# A minibinder against 3-deoxy-manno-octulosonate cytidylyltransferase

The starting design is a 65-residue minibinder that lays four strands across a patch of loops and helix on its target, 3-deoxy-manno-octulosonate cytidylyltransferase.

Target sequence: MSFTVIIPARFASSRLPGKPLADIKGKPMIQHVFEKALQSGASRVIIATDNENVADVAKSFGAEVCMTSVNHNSGTERLAEVVEKLAIPDNEIIVNIQGDEPLIPPVIVRQVADNLAKFNVNMASLAVKIHDAEELFNPNAVKVLTDKDGYVLYFSRSVIPYDRDQFMNLQDVQKVQLSDAYLRHIGIYAYRAGFIKQYVQWAPTQLENLEKLEQLRVLYNGERIHVELAKEVPAVGVDTAEDLEKVRAILAAN

Starting design: RRPPLVFNFDLDDGGELEIEIFFVDDKEEGTHIIVFVFWDLTKDGEETISVLKLKFPMTEEELNQ

A model of the two together, with the target as the first chain:
Amino acid sequence: MSFTVIIPARFASSRLPGKPLADIKGKPMIQHVFEKALQSGASRVIIATDNENVADVAKSFGAEVCMTSVNHNSGTERLAEVVEKLAIPDNEIIVNIQGDEPLIPPVIVRQVADNLAKFNVNMASLAVKIHDAEELFNPNAVKVLTDKDGYVLYFSRSVIPYDRDQFMNLQDVQKVQLSDAYLRHIGIYAYRAGFIKQYVQWAPTQLENLEKLEQLRVLYNGERIHVELAKEVPAVGVDTAEDLEKVRAILAAN
Amino acid sequence: RRPPLVFNFDLDDGGELEIEIFFVDDKEEGTHIIVFVFWDLTKDGEETISVLKLKFPMTEEELNQ
């Protein structure tokens, strides 16, 4: 089974401008992500960017580059532009890896691609167990519920499921005893290329706009998403200068 | 392909400057490009980035290889 990785890499960031080009142990961050994608066994790896400097840097380390519009409202719209511009066949498996995840384990990139084919869905993703009450109640950690076969019931920034016995009169989140019911979604996706084109034709929904979760459009339109526990827990991505220093420290220790 | 070069300098005011240098051979355009990326880190931890590109033509011999 073959799959194509697309790595979106925007120059502009409200927290760390030029982030894809930030140096980590002698290589720009986007090069680390590119190398992880190659290590996953992808048959093709494409960097999608709106910036000529990011494009030139990516070319310097041998990456295929697709220039994309600055005006996309979502990462999925950017993927659709890549699929159309490069005439990627509708049945091609696409894995989306964010350009700010230089420590993404190659094994989970391959896992999500394999699962797309294995479970006969148009979209697949991964999750990890939540073991920390602070994370559980953090609205930036997206929670996911699945049925017994791994098909998603819902995603939310709210705590789901609601533990009525523990949460009804909760005054101190540190006292919550977490069962195995609580999963955090990992923002890695596999899709069929044709499905990406379908997704952008669907109207945005109130549900996805309230949660700020674009994958909810898929569930709203009656399509299923498969989620499995990741084979390896991914390290933090890079959002801030502090995150960048953490990643630099991790790679220096290796 | 030539790996990038990275240089780090401590500035007199306590800030830091990092320079990354990338080498691009663009046979389609017939040009060599050297990309300089400057990361200026103030002593207060604020980062700014600037980019300079130098482009120069490939020789006929280079285009025919």

Binder Phe22 and Trp39 cover largely nonpolar surface, Glu18 and Glu20 sit beside target Asp23, and binder Lys53 pairs with target Asp56. All structures and effects on binding are computed rather than measured. Each round is compared with the reference, the best design so far.

## Round 1: Trp39Tyr and Lys53His

Binder Trp39 rests on target Gly18, Leu21 and Ala22, while Lys53 hydrogen-bonds to target Asn53 and forms a salt bridge with Asp56. Predicted binding drops sharply. The variant has no reliable pose, but histidine, shorter and mostly uncharged, plausibly cannot sustain the bridge.

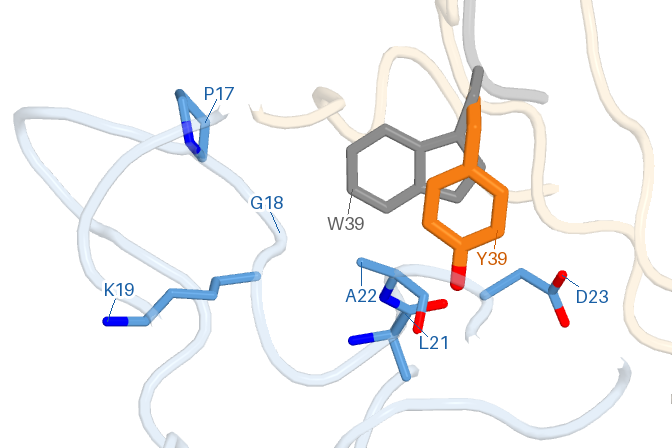
Trp39Tyr overlaid on the reference pose near target Gly18, Leu21 and Ala22, with the old side chain gray, the new one orange and target residues blue. In every panel, a dashed line is a polar contact in that particular model; only those that persist from model to model count as bonds in the text.

## Round 2: Phe22Asn, Phe23Leu and Lys53Thr

Binder Phe22 covers target Pro28 and Val57, Phe23 grazes target Ser60, and Lys53 holds target Asn53 and Asp56. In silico, this looks like a major downgrade. No convincing complex emerges, perhaps because a hydrophobic ring and a positive charge disappear together.

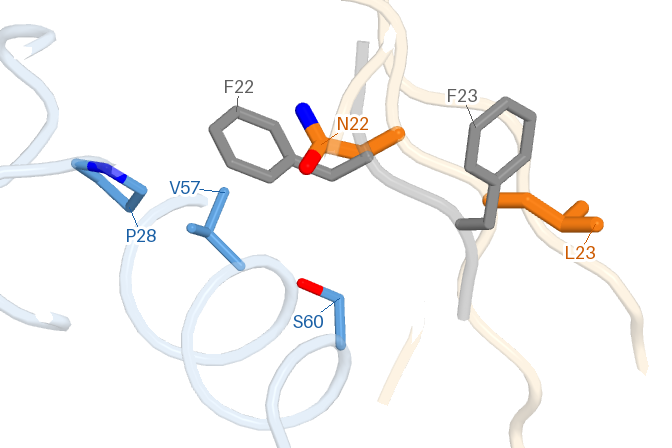
Phe22Asn and Phe23Leu overlaid on the reference pose, with target Pro28, Val57 and Ser60.

## Round 3: Pro4Glu, Glu20Gly and Val37Ala

Binder Glu20 hydrogen-bonds to the backbone of target Asp23, Pro4 skims target Gly26 and Gln31, and Val37 brushes target Leu21. The variant is predicted to be a much weaker binder than the reference. Its placement is uncertain. Glycine and alanine are poor strand formers, so the sheet itself may suffer.

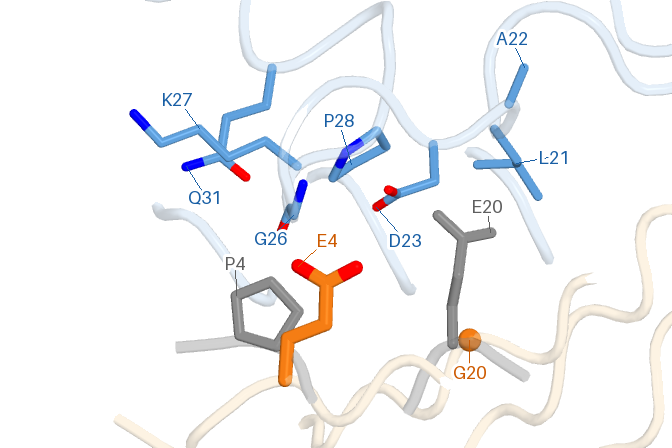
Glu20Gly and Pro4Glu with target Asp23, Gly26 and Gln31.

## Round 4: Glu18Thr, Glu20Ser and Glu47Leu

Binder Glu18 and Glu20 lie against the like-charged target Asp23, and Glu47 just reaches target Leu16. The variant shows far poorer modelled binding. There is no trustworthy pose, and the old contacts do not explain why shedding these charges costs so much.

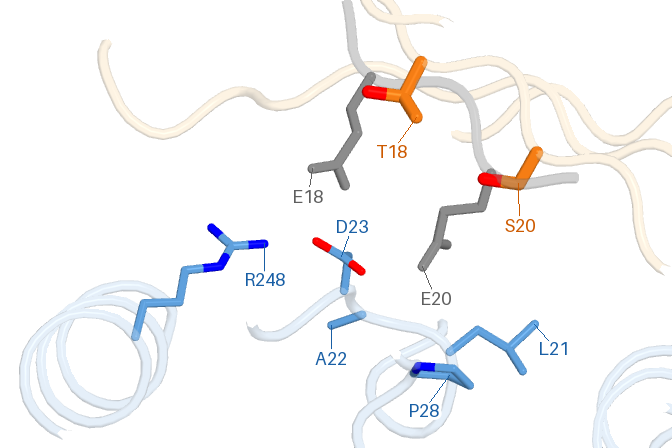
Glu20Ser and Glu18Thr overlaid on the reference pose, with target Asp23 and Arg248.

## Round 5: Pro4Ser and Lys53Ser

Binder Pro4 has only glancing contact with target Gly26 and Gln31, whereas Lys53 engages target Asn53 and Asp56. With both serines, the binder is expected to hold the target much less firmly. No clear pose results. Serine probably cannot replace lysine's reach and charge, though a looser loop at position 4 could contribute.

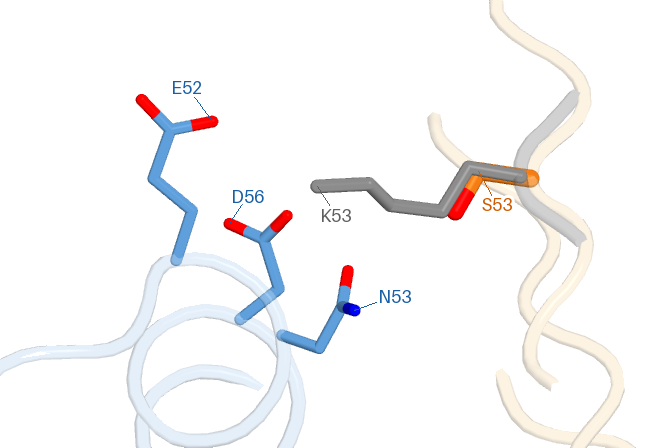
Lys53Ser overlaid on the reference pose, with target Glu52, Asn53 and Asp56.

## Round 6: Ile33Lys and Glu47Leu

In the starting design, still the reference, Ile33 hardly meets target Asp56, and Glu47 grazes target Leu16. The prediction makes this pair a winner, and it becomes the reference.

Binder Lys33 now lies against target Asp56 and forms a salt bridge, while Leu47 remains marginal. Further bridges join binder Glu18 to target Arg248 and binder Asp26 to target Lys59, although Asp26 also nears the like-charged Asp56. Extra positive charge beside an acidic stretch of helix is a likely benefit, but the two swaps are not separated.

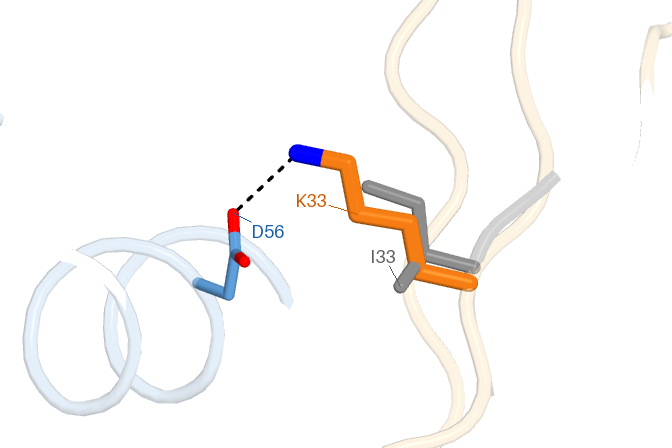
Ile33Lys beside target Asp56.

## Round 7: Glu20Ser, Thr31Val and Trp39Asn

Binder Glu20 hydrogen-bonds to the backbone of target Asp23 despite their matching charges, Trp39 covers target Gly18, Leu21 and Ala22, and Thr31 has no lasting contact. Computed binding increases, and all three swaps carry forward.

Binder Asn39 hydrogen-bonds to the backbone of target Leu21 and Asp23 and nestles against Ala22 and Asp23. Ser20 scarcely reaches target Asp23, Val31 stays off the interface, and Glu18 loses its bridge. An amide suits exposed loop backbone, and serine may ease repulsion, so either or both could account for the gain.

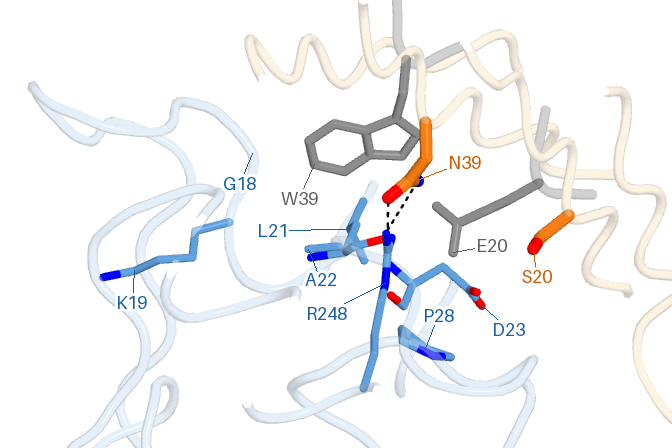
Trp39Asn and Glu20Ser with target Leu21, Ala22 and Asp23.

## Round 8: Val6Ile, Leu47Val and Ile49Leu

In the new reference, Val6 contacts target Gly26, Leu47 sits on target Leu16, and Ile49 covers target Gly18, Leu21 and Ala22. Checked computationally, the set looks like a steep downgrade.

Ile6 adds target Asp23 and Val47 keeps target Leu16, but Leu49 trades target Leu21 and Ala22 for Phe11. Binder Asn39 also loses its packing on Ala22. These conservative swaps seem to disturb a fit that depends on side-chain shape.

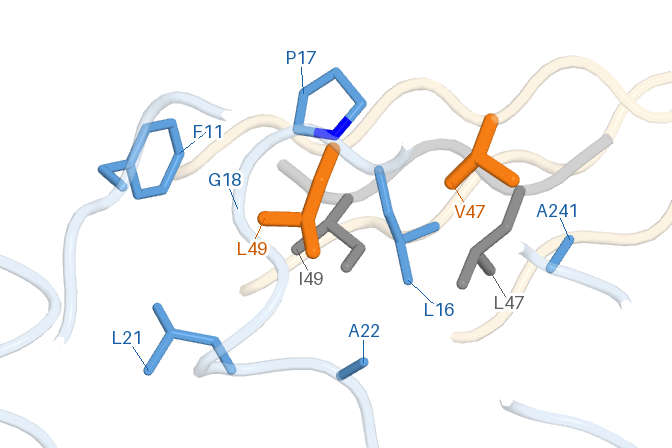
Ile49Leu and Leu47Val with target Phe11, Leu16, Gly18, Leu21 and Ala22.

## Round 9: Val24Leu, Leu47Ala and Lys53Arg

Binder Val24 rests on target Asp56, Lys59 and Ser60, Leu47 on target Leu16, and Lys53 bonds with target Asn53 and Asp56. This variant is modelled as a far weaker binder than the reference.

Leu24 keeps the same partners, while Ala47 nearly lets go of target Leu16. Arg53 bridges target Glu52 and Asp56 but drops the hydrogen bond to Asn53. The added salt bridge apparently cannot offset the losses.

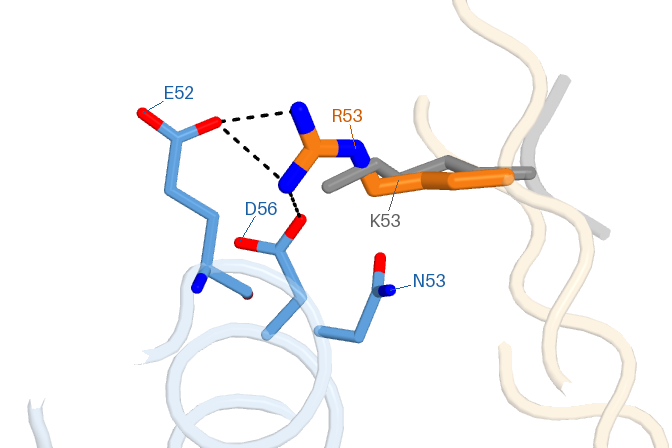
Lys53Arg with target Glu52, Asn53 and Asp56.

## Round 10: Arg1Gln, Val37Ile and Ile49Val

Binder Arg1 lies on target Phe61 and Gly62, Val37 on target Leu21, and Ile49 on target Gly18, Leu21 and Ala22. The variant shows much poorer predicted binding.

Gln1 makes only faint contact, Ile37 adds target Val57, and Val49 retains its partners. Binder Val24 slips from target Lys59 and Ser60, and binder Val35 from target Val57, suggesting a poorer seat along the helix.

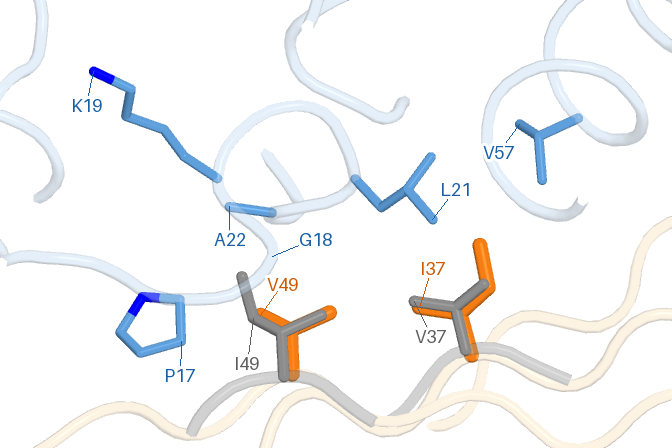
Ile49Val and Val37Ile with target Gly18, Leu21, Ala22 and Val57.

## Round 11: Phe23Gln, Val37Met and Leu47Met

Binder Phe23 brushes target Ser60, while Val37 and Leu47 meet target Leu21 and Leu16, respectively. With these swaps, the computed grip is far looser. No dependable pose is available to explain it, though replacing strand-favoring phenylalanine and valine may weaken the sheet.

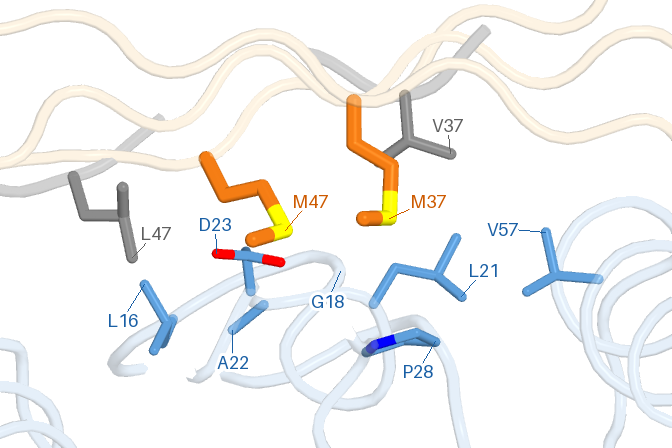
Leu47Met and Val37Met overlaid on the reference pose, with target Leu16, Leu21 and Val57.

## Round 12: Lys33Asn, Leu47Val and Lys53Asp

Both binder lysines pair with target Asp56, and Leu47 contacts target Leu16. I'd call this a heavy loser for predicted binding. The variant finds no settled placement. Removing both positive charges and adding a carboxylate probably turns attraction to the acidic helix into repulsion.

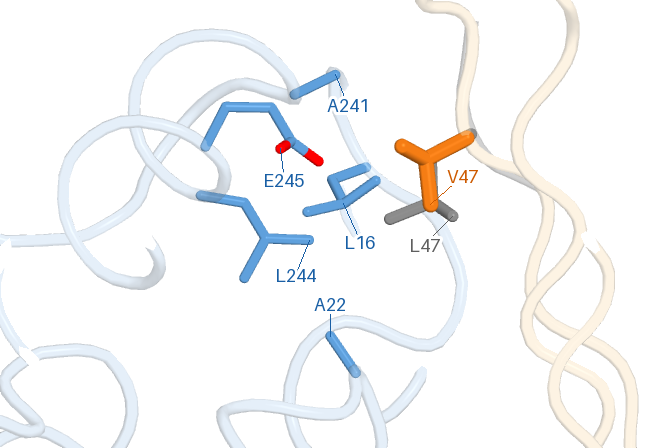
Leu47Val with target Leu16, Ala241 and Leu244.

## Round 13: Arg1Leu, Leu41Phe and Lys53Met

Binder Arg1 contacts target Phe61 and Gly62, Leu41 skims target Glu245 and Arg248, and Lys53 bonds with target Asn53 and Asp56. In silico, the result looks like a large step down.

Phe41 settles against target Arg248, but Leu1 and Met53 keep only slight contact. Methionine has roughly lysine's length without its charged tip, which suggests that reach alone is insufficient, although losing Arg1 may also matter.

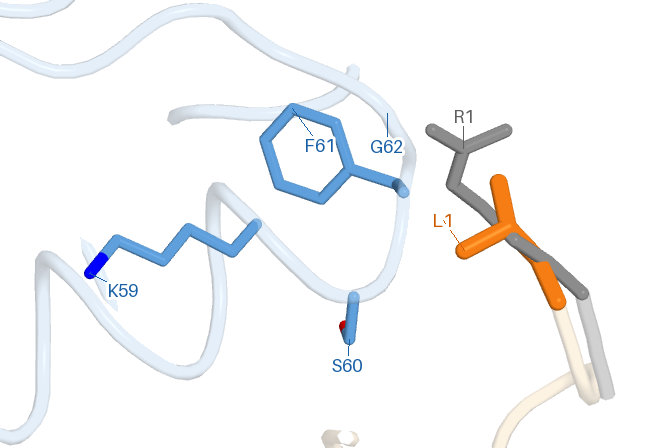
Arg1Leu with target Lys59, Ser60, Phe61 and Gly62.

## Round 14: Glu18Thr and Thr42Ser

Binder Glu18 presses against the like-charged target Asp23, and Thr42 has no persistent contact. The variant is predicted to be a stronger binder and becomes the reference.

Thr18 keeps the contact with target Asp23 while Ser42 stays clear of the target, making reduced repulsion the likelier explanation. All three swaps from round 4 are now in the reference, so their effect appears to depend on the surrounding sequence.

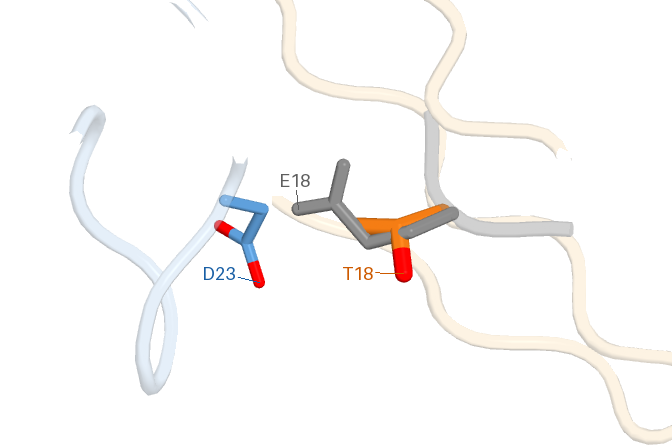
Glu18Thr beside target Asp23.

## Round 15: Leu47Trp and Val51Ser

Binder Leu47 rests on target Leu16, and Val51 on target Asn53. The variant shows poorer computed binding and is set aside.

Trp47 spreads from target Leu16 to Ala241, Leu244 and Arg248. Ser51 gains a hydrogen bond to target Asn53 as binder Lys53 loses its own. That exchange, or the bulk of tryptophan, may outweigh the wider contact.

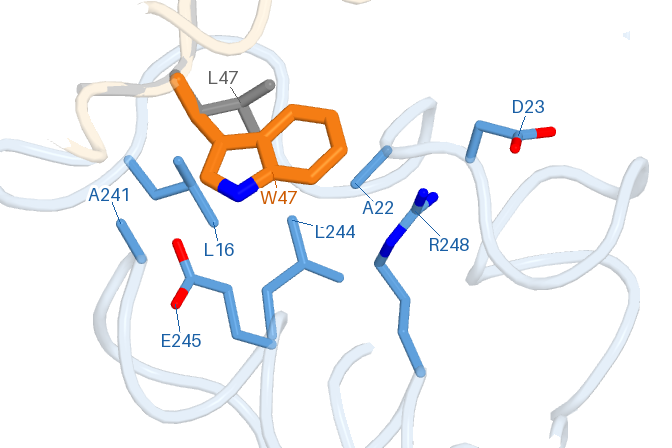
Leu47Trp with target Leu16, Ala241, Leu244 and Arg248.

## The best design

The round 14 variant ranks highest, carrying Glu18Thr, Glu20Ser, Thr31Val, Ile33Lys, Trp39Asn, Thr42Ser and Glu47Leu. Its interface is confidently modelled, and its predicted binding is far better than the starting design's.

Final sequence: RRPPLVFNFDLDDGGELTISIFFVDDKEEGVHKIVFVFNDLSKDGELTISVLKLKFPMTEEELNQ

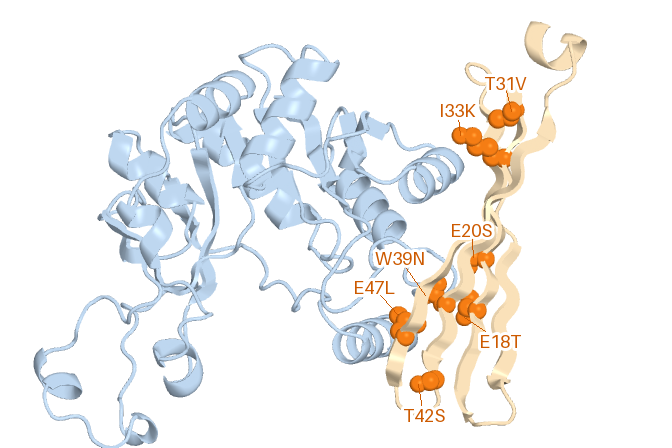
The final complex, with the target pale blue, the binder pale orange and side chains that differ from the start as orange spheres.

## What this target wants

The predictions favor lysines at binder positions 33 and 53, facing target Asp56. Every variant that replaces Lys53, even with arginine, ranks far lower, though each carries other swaps too. Around target Asp23, they favor small, neutral, polar side chains: binder Thr18, Ser20 and an Asn39 that bonds to the loop backbone.

The favored nonpolar contacts place binder Phe22 on target Pro28 and Val57, binder Val24, Val35 and Val51 along the helix, and binder Val37, Leu47 and Ile49 against the target loop from Leu16 to Ala22. Binder Arg1 also appears worth keeping.

The predictions argue against acids facing target Asp23 or Asp56, poor strand formers in the sheet, and resizing several well-seated hydrophobic residues at once. Because every round combines swaps, these preferences are best supported as a set.